# Mutating a nanobody against a DUF4258 domain-containing protein

The target was a DUF4258 domain-containing protein from Pseudomonadota.

Target sequence: MSERGVSFEDVVFALQSGGLLDDLVHPNKERYPNQRIFVVRIDDYAWLVPYVEDDKAFFLKTIIPSRKATKEYLRG

Starting nanobody, numbered sequentially along the chain: QVQLVESGGGSVQAGGSLRLSCAASGSISSNYVMAWFRQAPGKGREGVAVIGSMTMYQDAVKGRFTISQDNAKNTLYLQMNSLKPEDTAMYYCAARSGGLRGPPKGGIEVYEYWGQGTQVTVSS

Predicted structure:
Amino acid sequence: MSERGVSFEDVVFALQSGGLLDDLVHPNKERYPNQRIFVVRIDDYAWLVPYVEDDKAFFLKTIIPSRKATKEYLRG
Amino acid sequence: QVQLVESGGGSVQAGGSLRLSCAASGSISSNYVMAWFRQAPGKGREGVAVIGSMTMYQDAVKGRFTISQDNAKNTLYLQMNSLKPEDTAMYYCAARSGGLRGPPKGGIEVYEYWGQGTQVTVSS
């Protein structure tokens, strides 16, 4: 999985157990017009999870650690 | 108490389809989260698709795999289309309580019930 041991199932559990910190429109709409980003708390760190929603389901693209989001959502 | 039994695995050529079933014995309430995991040779077990309050897939199976559930028959399904050799793995059905709360840490470890697995082999 990712370089910090965070996996798809870790993100799924976090999203369903109170770990969702935010749900953002992707800032680069020209490159990623249909993507949004979950901001997710896992092990006292914030992770960015770009995803696509298709009417009935969520497709999680990747799992990105974020120092900026950690400071903004968890330390501020 | 819940027991899970997978079926539907087998050998198939690339591009083919398989439908996995997971029969649950006992009472599966609407509060349970059901999922399919897979484990390829030499790799760790990974989640593929989850059905519960939200349905989620890893991106690698988008457009090819569909998770569904028939509550009347107490059965979970995974429809797998356009199969690729990299989908070769032992596939497991798993269940956990949907009401779990606490630190956002758990992943695979919070799944309380597991099936024995069904092998899927995709040859080129």
């Amino acid at each position: 999985m990712s370089e910090r041991g965070v996996s798809f199932e870790d993100v799924v559990f976090a999203l369903q157990s109170g770990g969702l910190l935010d749900d953002l429109v992707h800032p680069n709409k020209e490159r990623y017009p249909n993507q949004r980003i979950f901001v997710v708390r896992i092990d006292d760190y914030a992770w960015l999870v770009p995803y696509v929603e298709d009417d009935k389901a969520f497709f999680l693209k990747t799992i990105i650690p974020s120092r900026k989001a950690t400071k903004e959502y968890l330390r501020g | 108490q819940v027991q899970l039994v997978e079926s539907g695995g087998g050998s198939v050529q690339a591009g083919g389809s398989l439908r996995l079933s997971c029969a649950a014995s006992g009472s599966i309430s609407s509060n349970y989260v059901m999922a399919w995991f897979r484990q390829a040779p030499g790799k760790g077990r990974e989640g593929v698709a989850v059905i519960g309050s939200m349905t989620m897939y890893q991106d690698a199976v988008k457009g090819r795999f569909t998770i569904s559930q028939d509550n009347a028959k107490n059965t979970l399904y995974l429809q797998m289309n356009s199969l690729k050799p990299e989908d070769t793995a032992m596939y497991y059905c798993a269940a956990r309580s949907g009401g779990l709360r606490g630190p956002p840490k758990g992943g695979i470890e919070v799944y309380e019930y597991w099936g024995q697995g069904t092998q899927v082999t995709v040859s080129s």

All structures and binding outcomes here were predicted by computation, and none was measured.

## CDR2 and CDR3 against the target's strand and helix

The first mutant combined Y to M at position 57 in CDR2 with G to R at position 106 in CDR3. Its predicted affinity far exceeded that of the starting nanobody, and it became the current lead. Like the tyrosine before it, the binder's M57 lay against target A57 and F59 and made backbone hydrogen bonds to target F58 and L60, pairing with that strand.

The visible change was at 106. The glycine had only grazed target D10, whereas the arginine rested against it, formed salt bridges with D10 and D43, and hydrogen-bonded to the backbone of G5. The binder's P104 meanwhile lost touch with target A14. Arginine is a natural partner for two aspartates, but this mutant alone could not apportion the credit.

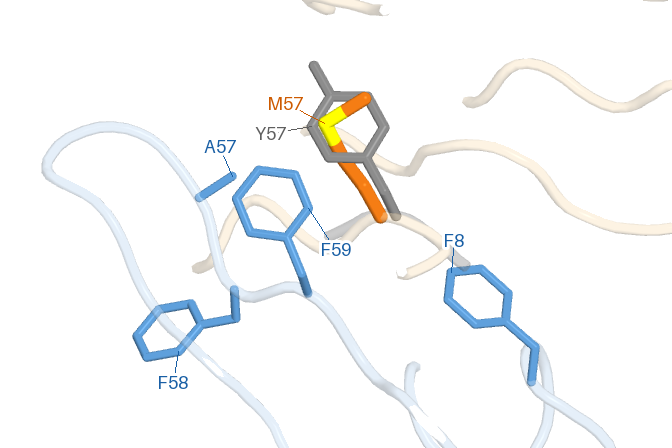
Y to M at position 57 beside target F8, A57, F58 and F59, with the old side chain gray, the new one orange and the target's residues blue. Here and below, any dashes link polar atoms that lie close in one sampled model; some don't hold up in repeat predictions, and the text doesn't count them.

The next mutation was G to A at position 107 in CDR3. The predicted outcome for binding was an improvement, and the alanine was carried forward. It kept the glycine's backbone hydrogen bond to target D10 and added contacts with E9, D10 and F13 on the helix. The binder's P104 also reached F13, although R106 lost its bridge to D43 and some contact with D10. The methyl group probably filled a small gap, and it may also have steadied the loop.

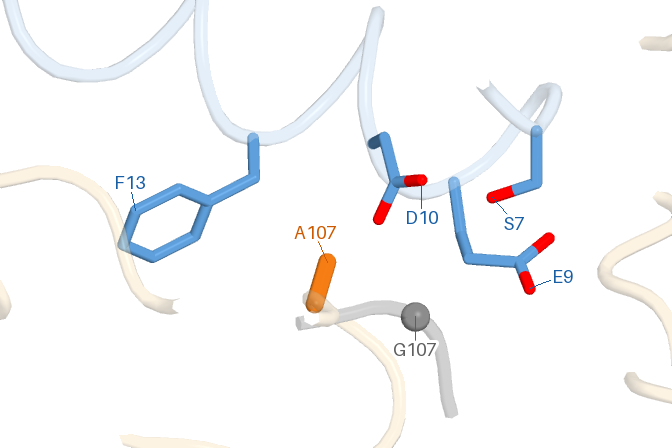
G to A at position 107, with target S7, E9, D10 and F13.

Q to I at position 58 in CDR2 made the binder superior to the current lead in predicted binding, and this mutant took its place. Both side chains touched target F8, but a hydrophobic isoleucine plausibly suited the aromatic ring better than a polar amide did. Elsewhere, the binder's framework residue E46 gained a hydrogen bond to the backbone of target M1, R106 recovered its bridge to D43, and the binder's D59 lost contact with target F59.

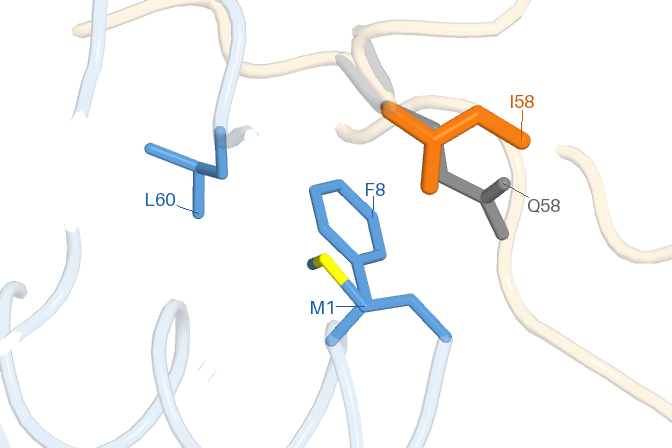
Q to I at position 58, with target M1, F8 and L60.

## Position 50 and the surrounding loops

The modelled affinity conferred by V to M at position 50 in CDR2 trailed that of the current lead, so valine stayed. Valine sat against target F8 and V12, and methionine kept both while extending to E9. The binder's M56 also picked up target F58, while the bond from E46 to target M1 disappeared. The added contacts brought no benefit, perhaps because a compact, branched side chain already fitted this spot and a longer one crowded it.

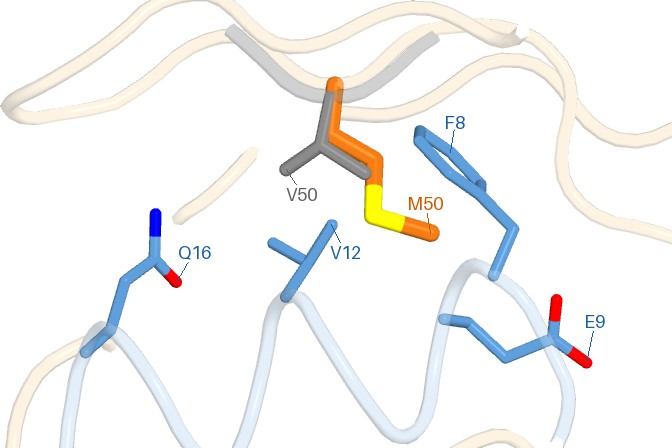
V to M at position 50, with target F8, E9, V12 and Q16.

Two reversions were then made together, M to Y at position 57 and R to G at position 106. The computed outcome was a decline, and neither was kept. Tyrosine made the same strand contacts as methionine. Glycine gave up the arginine's salt bridges and its bond to target G5, leaving a backbone hydrogen bond to D10. The E46 bond went too, and new contacts from the binder's M56, P104 and I108 did not compensate. The lost charge pairs were a tempting explanation, but the two positions had again changed together.

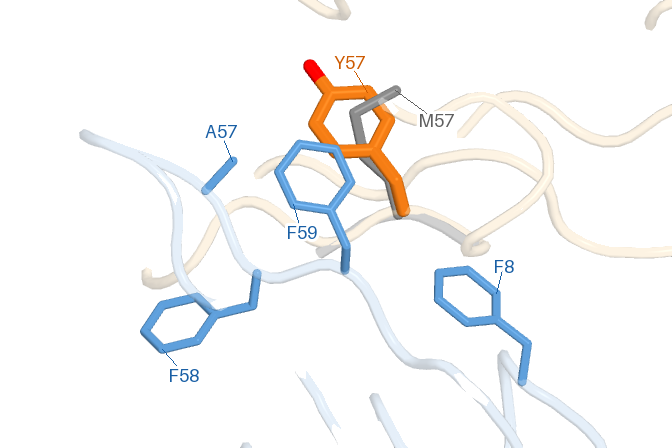
M to Y at position 57, with target F8, A57, F58 and F59.

V to P at position 50, paired with P to G at position 104, left the binder far inferior to the current lead in predicted binding, and the pair was dropped. No reliable bound arrangement emerged, so there were no new contacts to inspect. In the lead, V50 had covered target F8 and V12, and P104 had touched F13. Proline removes a backbone hydrogen-bond donor and could have distorted the start of CDR2, while glycine could have loosened CDR3. Either or both may have been responsible.

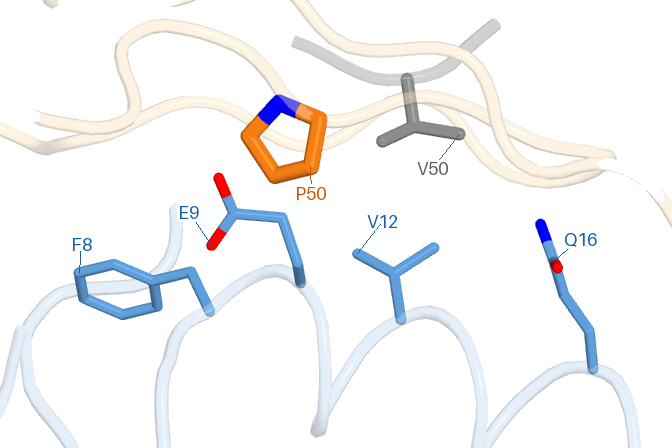
V to P at position 50, with target F8, E9, V12 and Q16.

## CDR3 along the helix

With A to H at position 107, predicted affinity fell far short of the current lead's, and alanine was retained. Histidine preserved the backbone hydrogen bond to target D10 and the contact with E9, but lost the alanine's close fit against D10 and F13. The E46 bond was also absent. Given that alanine had beaten glycine, the likely reading was a space with room for a methyl group but not for a ring.

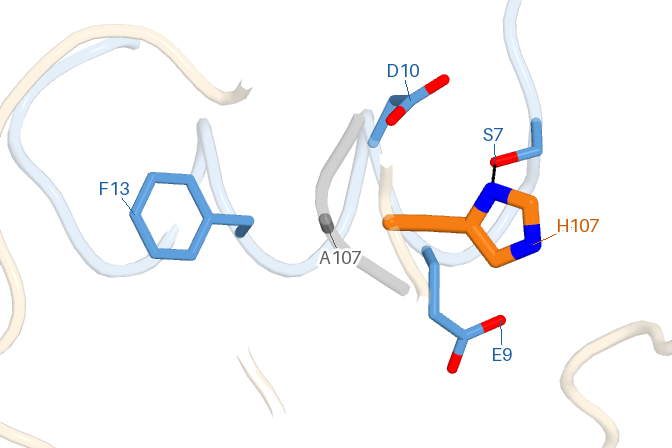
A to H at position 107, with target S7, E9, D10 and F13.

Another mutant carried P to W at position 103 and A to G at position 107. The modelled outcome was a steep decline, and the lead stood. Neither proline nor tryptophan at 103 made a lasting contact with the target. Glycine at 107 kept only the backbone bond to D10, and the binder's L100 and P104 both came away from target F13. The E46 bond was lost, while the binder's M56 gained target Q16. This agreed with the earlier preference for alanine, though replacing the proline may also have reshaped the loop.

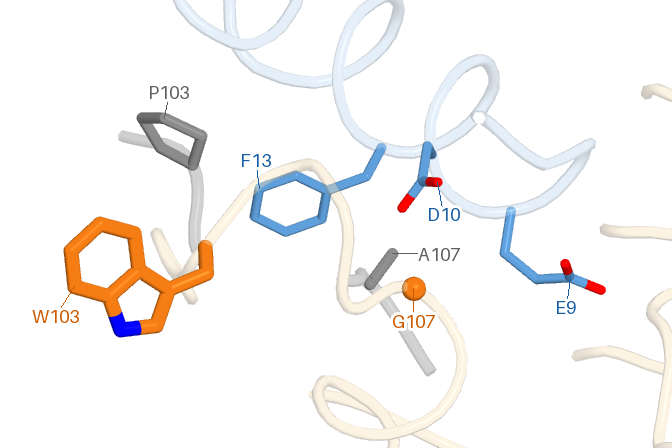
A to G at position 107 and P to W at position 103, with target E9, D10 and F13.

R to K at position 96 in CDR3 made the binder inferior to the current lead in the predictions, so arginine remained. It had lain against target F13 and hydrogen-bonded to Q16, whereas lysine only brushed the two. The binder's L100 also left F13, and the E46 bond was lost. Since the charge was unchanged, the site probably valued the reach, flat face and multiple hydrogen-bond donors of the guanidinium group.

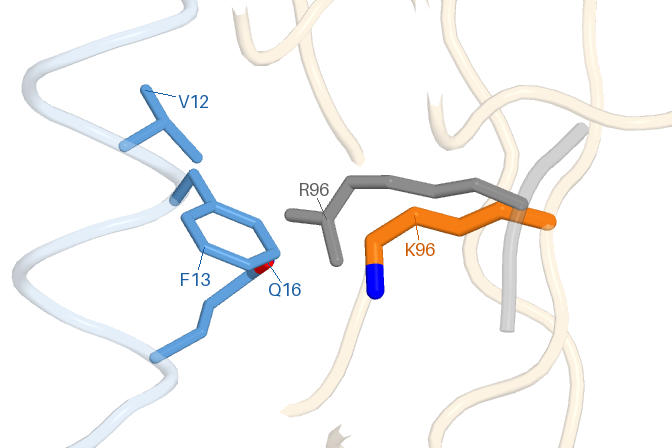
R to K at position 96, with target V12, F13 and Q16.

## The CDR2 strand pairing

The computed affinity conferred by M to Y at position 57, this time alone, trailed the current lead's by a wide margin, and methionine stayed. Both residues touched target A57 and F59 and made the same backbone bonds. The binder's M56 gained target F58 and the E46 bond vanished, but the contacts did not account for so large a drop.

This mutant did isolate position 57, showing that methionine mattered in this lead. The double reversion had suffered less despite also removing R106, so the arginine's own benefit remained unproven, for all its salt bridges.

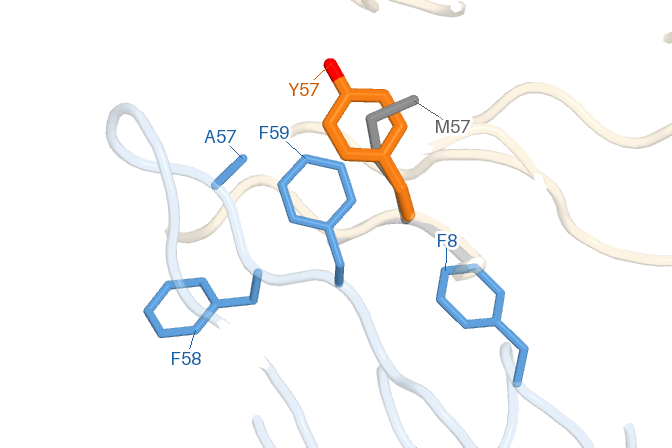
M to Y at position 57, with target F8, A57, F58 and F59.

The binder was next given T to H at position 55 in CDR2. Predicted binding was essentially unchanged, and the lead kept its threonine. Histidine retained the contact with target A57 and the backbone bond to F58, and added a backbone bond to K56. The binder's M54 reached target D55 and K56, and its I51 made a backbone bond to Q16, but the E46 bond was lost. The broader footprint brought no net gain.

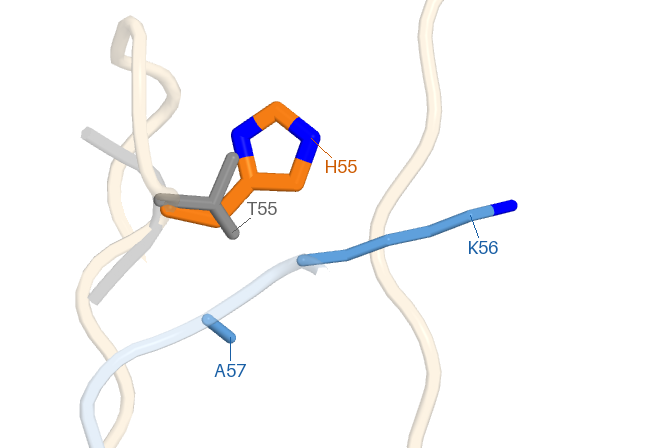
T to H at position 55, with target K56 and A57.

M to Y at position 56 together with M to W at position 57 made the binder far inferior to the current lead in modelled binding, and both were discarded. The complex could not be placed with any confidence. In the lead, the binder's M56 had contacted target F8, V12 and L15, while M57 lay along the target strand. Two large, rigid rings may have obstructed that pairing. Tyrosine's poor showing at 57 cast suspicion on the tryptophan, but the two effects could not be separated.

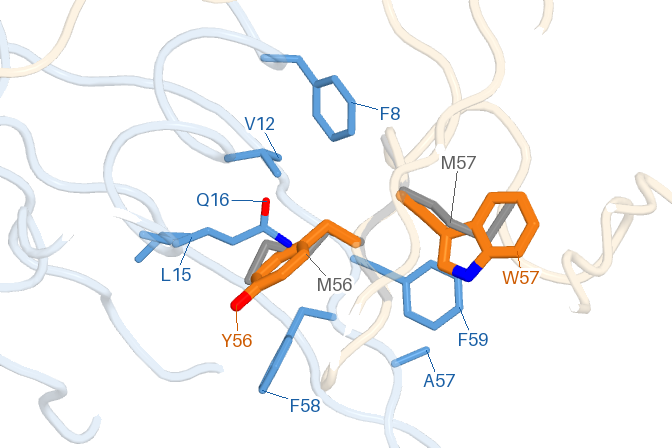
M to Y at position 56 and M to W at position 57, with target F8, V12, L15, Q16 and A57 to F59.

For I to L at position 58, the expected affinity trailed that of the current lead, and isoleucine was kept. Leucine still touched target F8, and the binder's D59 regained target F59, so no lost contact explained the decline. Isoleucine had now outperformed both glutamine and leucine, possibly because its beta-branched shape favored an extended backbone or fitted the ring more closely.

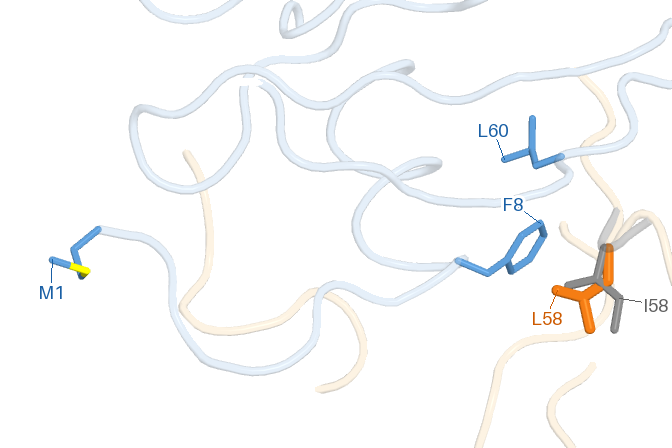
I to L at position 58, with target M1, F8 and L60.

## The edge of CDR3 and the CDR2 side chains

A single methylene group was removed by I to V at position 108 in CDR3. The predicted outcome was a large decline, and the mutation was not adopted. Both residues made only glancing contact with target E9. However, the binder's R106 lost its salt bridges to D10 and D43, and the E46 bond went as well. The effect was probably indirect, with isoleucine helping to hold CDR3 in position against the target.

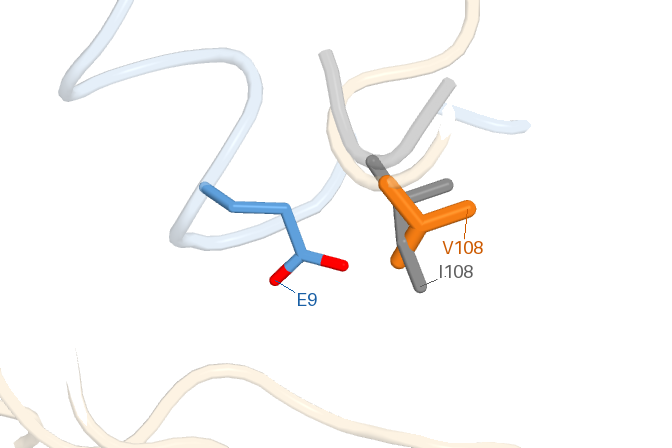
I to V at position 108, with target E9.

M to F at position 56 left the binder on par with the current lead in computed binding, and methionine remained. Phenylalanine kept target F8, V12 and L15 and added F58 and L60, spanning helix and strand. Against that, the binder's L100 lost target F13 and the E46 bond disappeared. This hydrophobic patch evidently had room for a ring, though gains there may have been offset elsewhere.

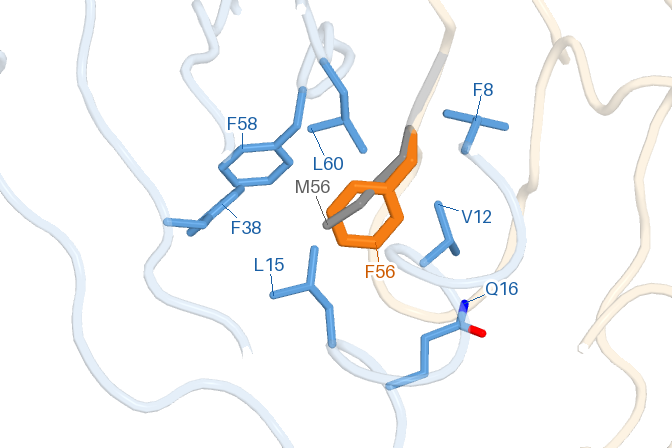
M to F at position 56, with target F8, V12, L15, Q16, F38, F58 and L60.

The predicted affinity conferred by T to Y at position 55 trailed that of the current lead, and threonine stayed. Tyrosine kept the contact with target A57 and the backbone bond to F58, and it also leaned on K56. The binder's M56 gained target F58, but R106 lost its bridge to D43 and the E46 bond was again missing. Since histidine had been tolerated, the larger ring may have nudged the binder out of its preferred position.

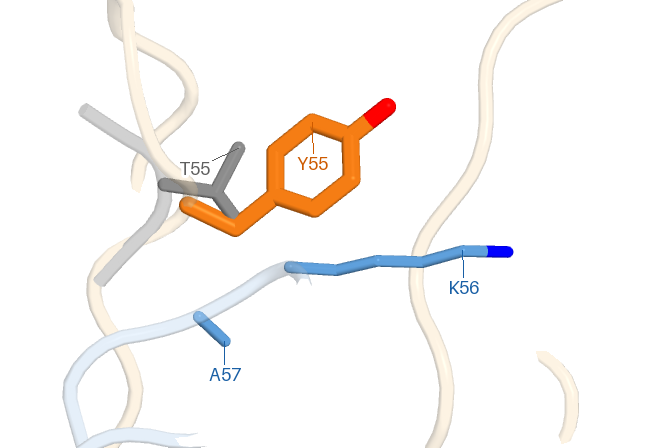
T to Y at position 55, with target K56 and A57.

## The interface as a whole

The best design overall was the third mutant, carrying Y to M at position 57, Q to I at position 58, G to R at position 106 and G to A at position 107. Its interface was modelled with confidence, and it was predicted to bind far better than the starting nanobody.

Final sequence: QVQLVESGGGSVQAGGSLRLSCAASGSISSNYVMAWFRQAPGKGREGVAVIGSMTMMIDAVKGRFTISQDNAKNTLYLQMNSLKPEDTAMYYCAARSGGLRGPPKRAIEVYEYWGQGTQVTVSS

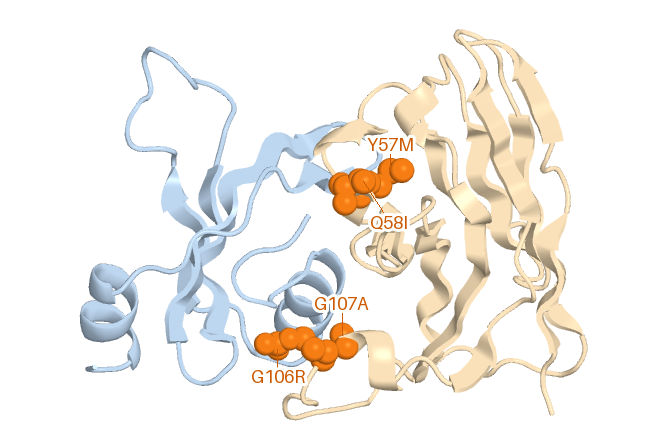
The whole final complex, with the target pale blue, the binder pale orange and the side chains that differ from the start shown as orange spheres.

The predictions favored a binder that engaged both the target's strand and its helix. Binder positions 55, 57 and 59 made backbone bonds to target F58 and L60, with flexible methionine strongly preferred over tyrosine at 57, and threonine or histidine acceptable at 55. The hydrophobic face formed by target F8, V12 and L15 was best met by valine at binder position 50, methionine or phenylalanine at 56, and isoleucine at 58.

In CDR3, the predictions favored arginine at 96 for target F13 and Q16, alanine at 107 close against the helix, and isoleucine at 108, apparently as a support. Arginine at 106 complemented target D10 and D43, though its separate value was not established. They argued against a bulky residue at 107, tyrosine at 55 or 57, and a longer side chain at 50, and suggested caution with the CDR3 prolines, which were replaced only in double mutants that fared badly. Even conservative swaps at 58, 96 and 108 were costly, and extra contacts alone were a poor guide to predicted binding.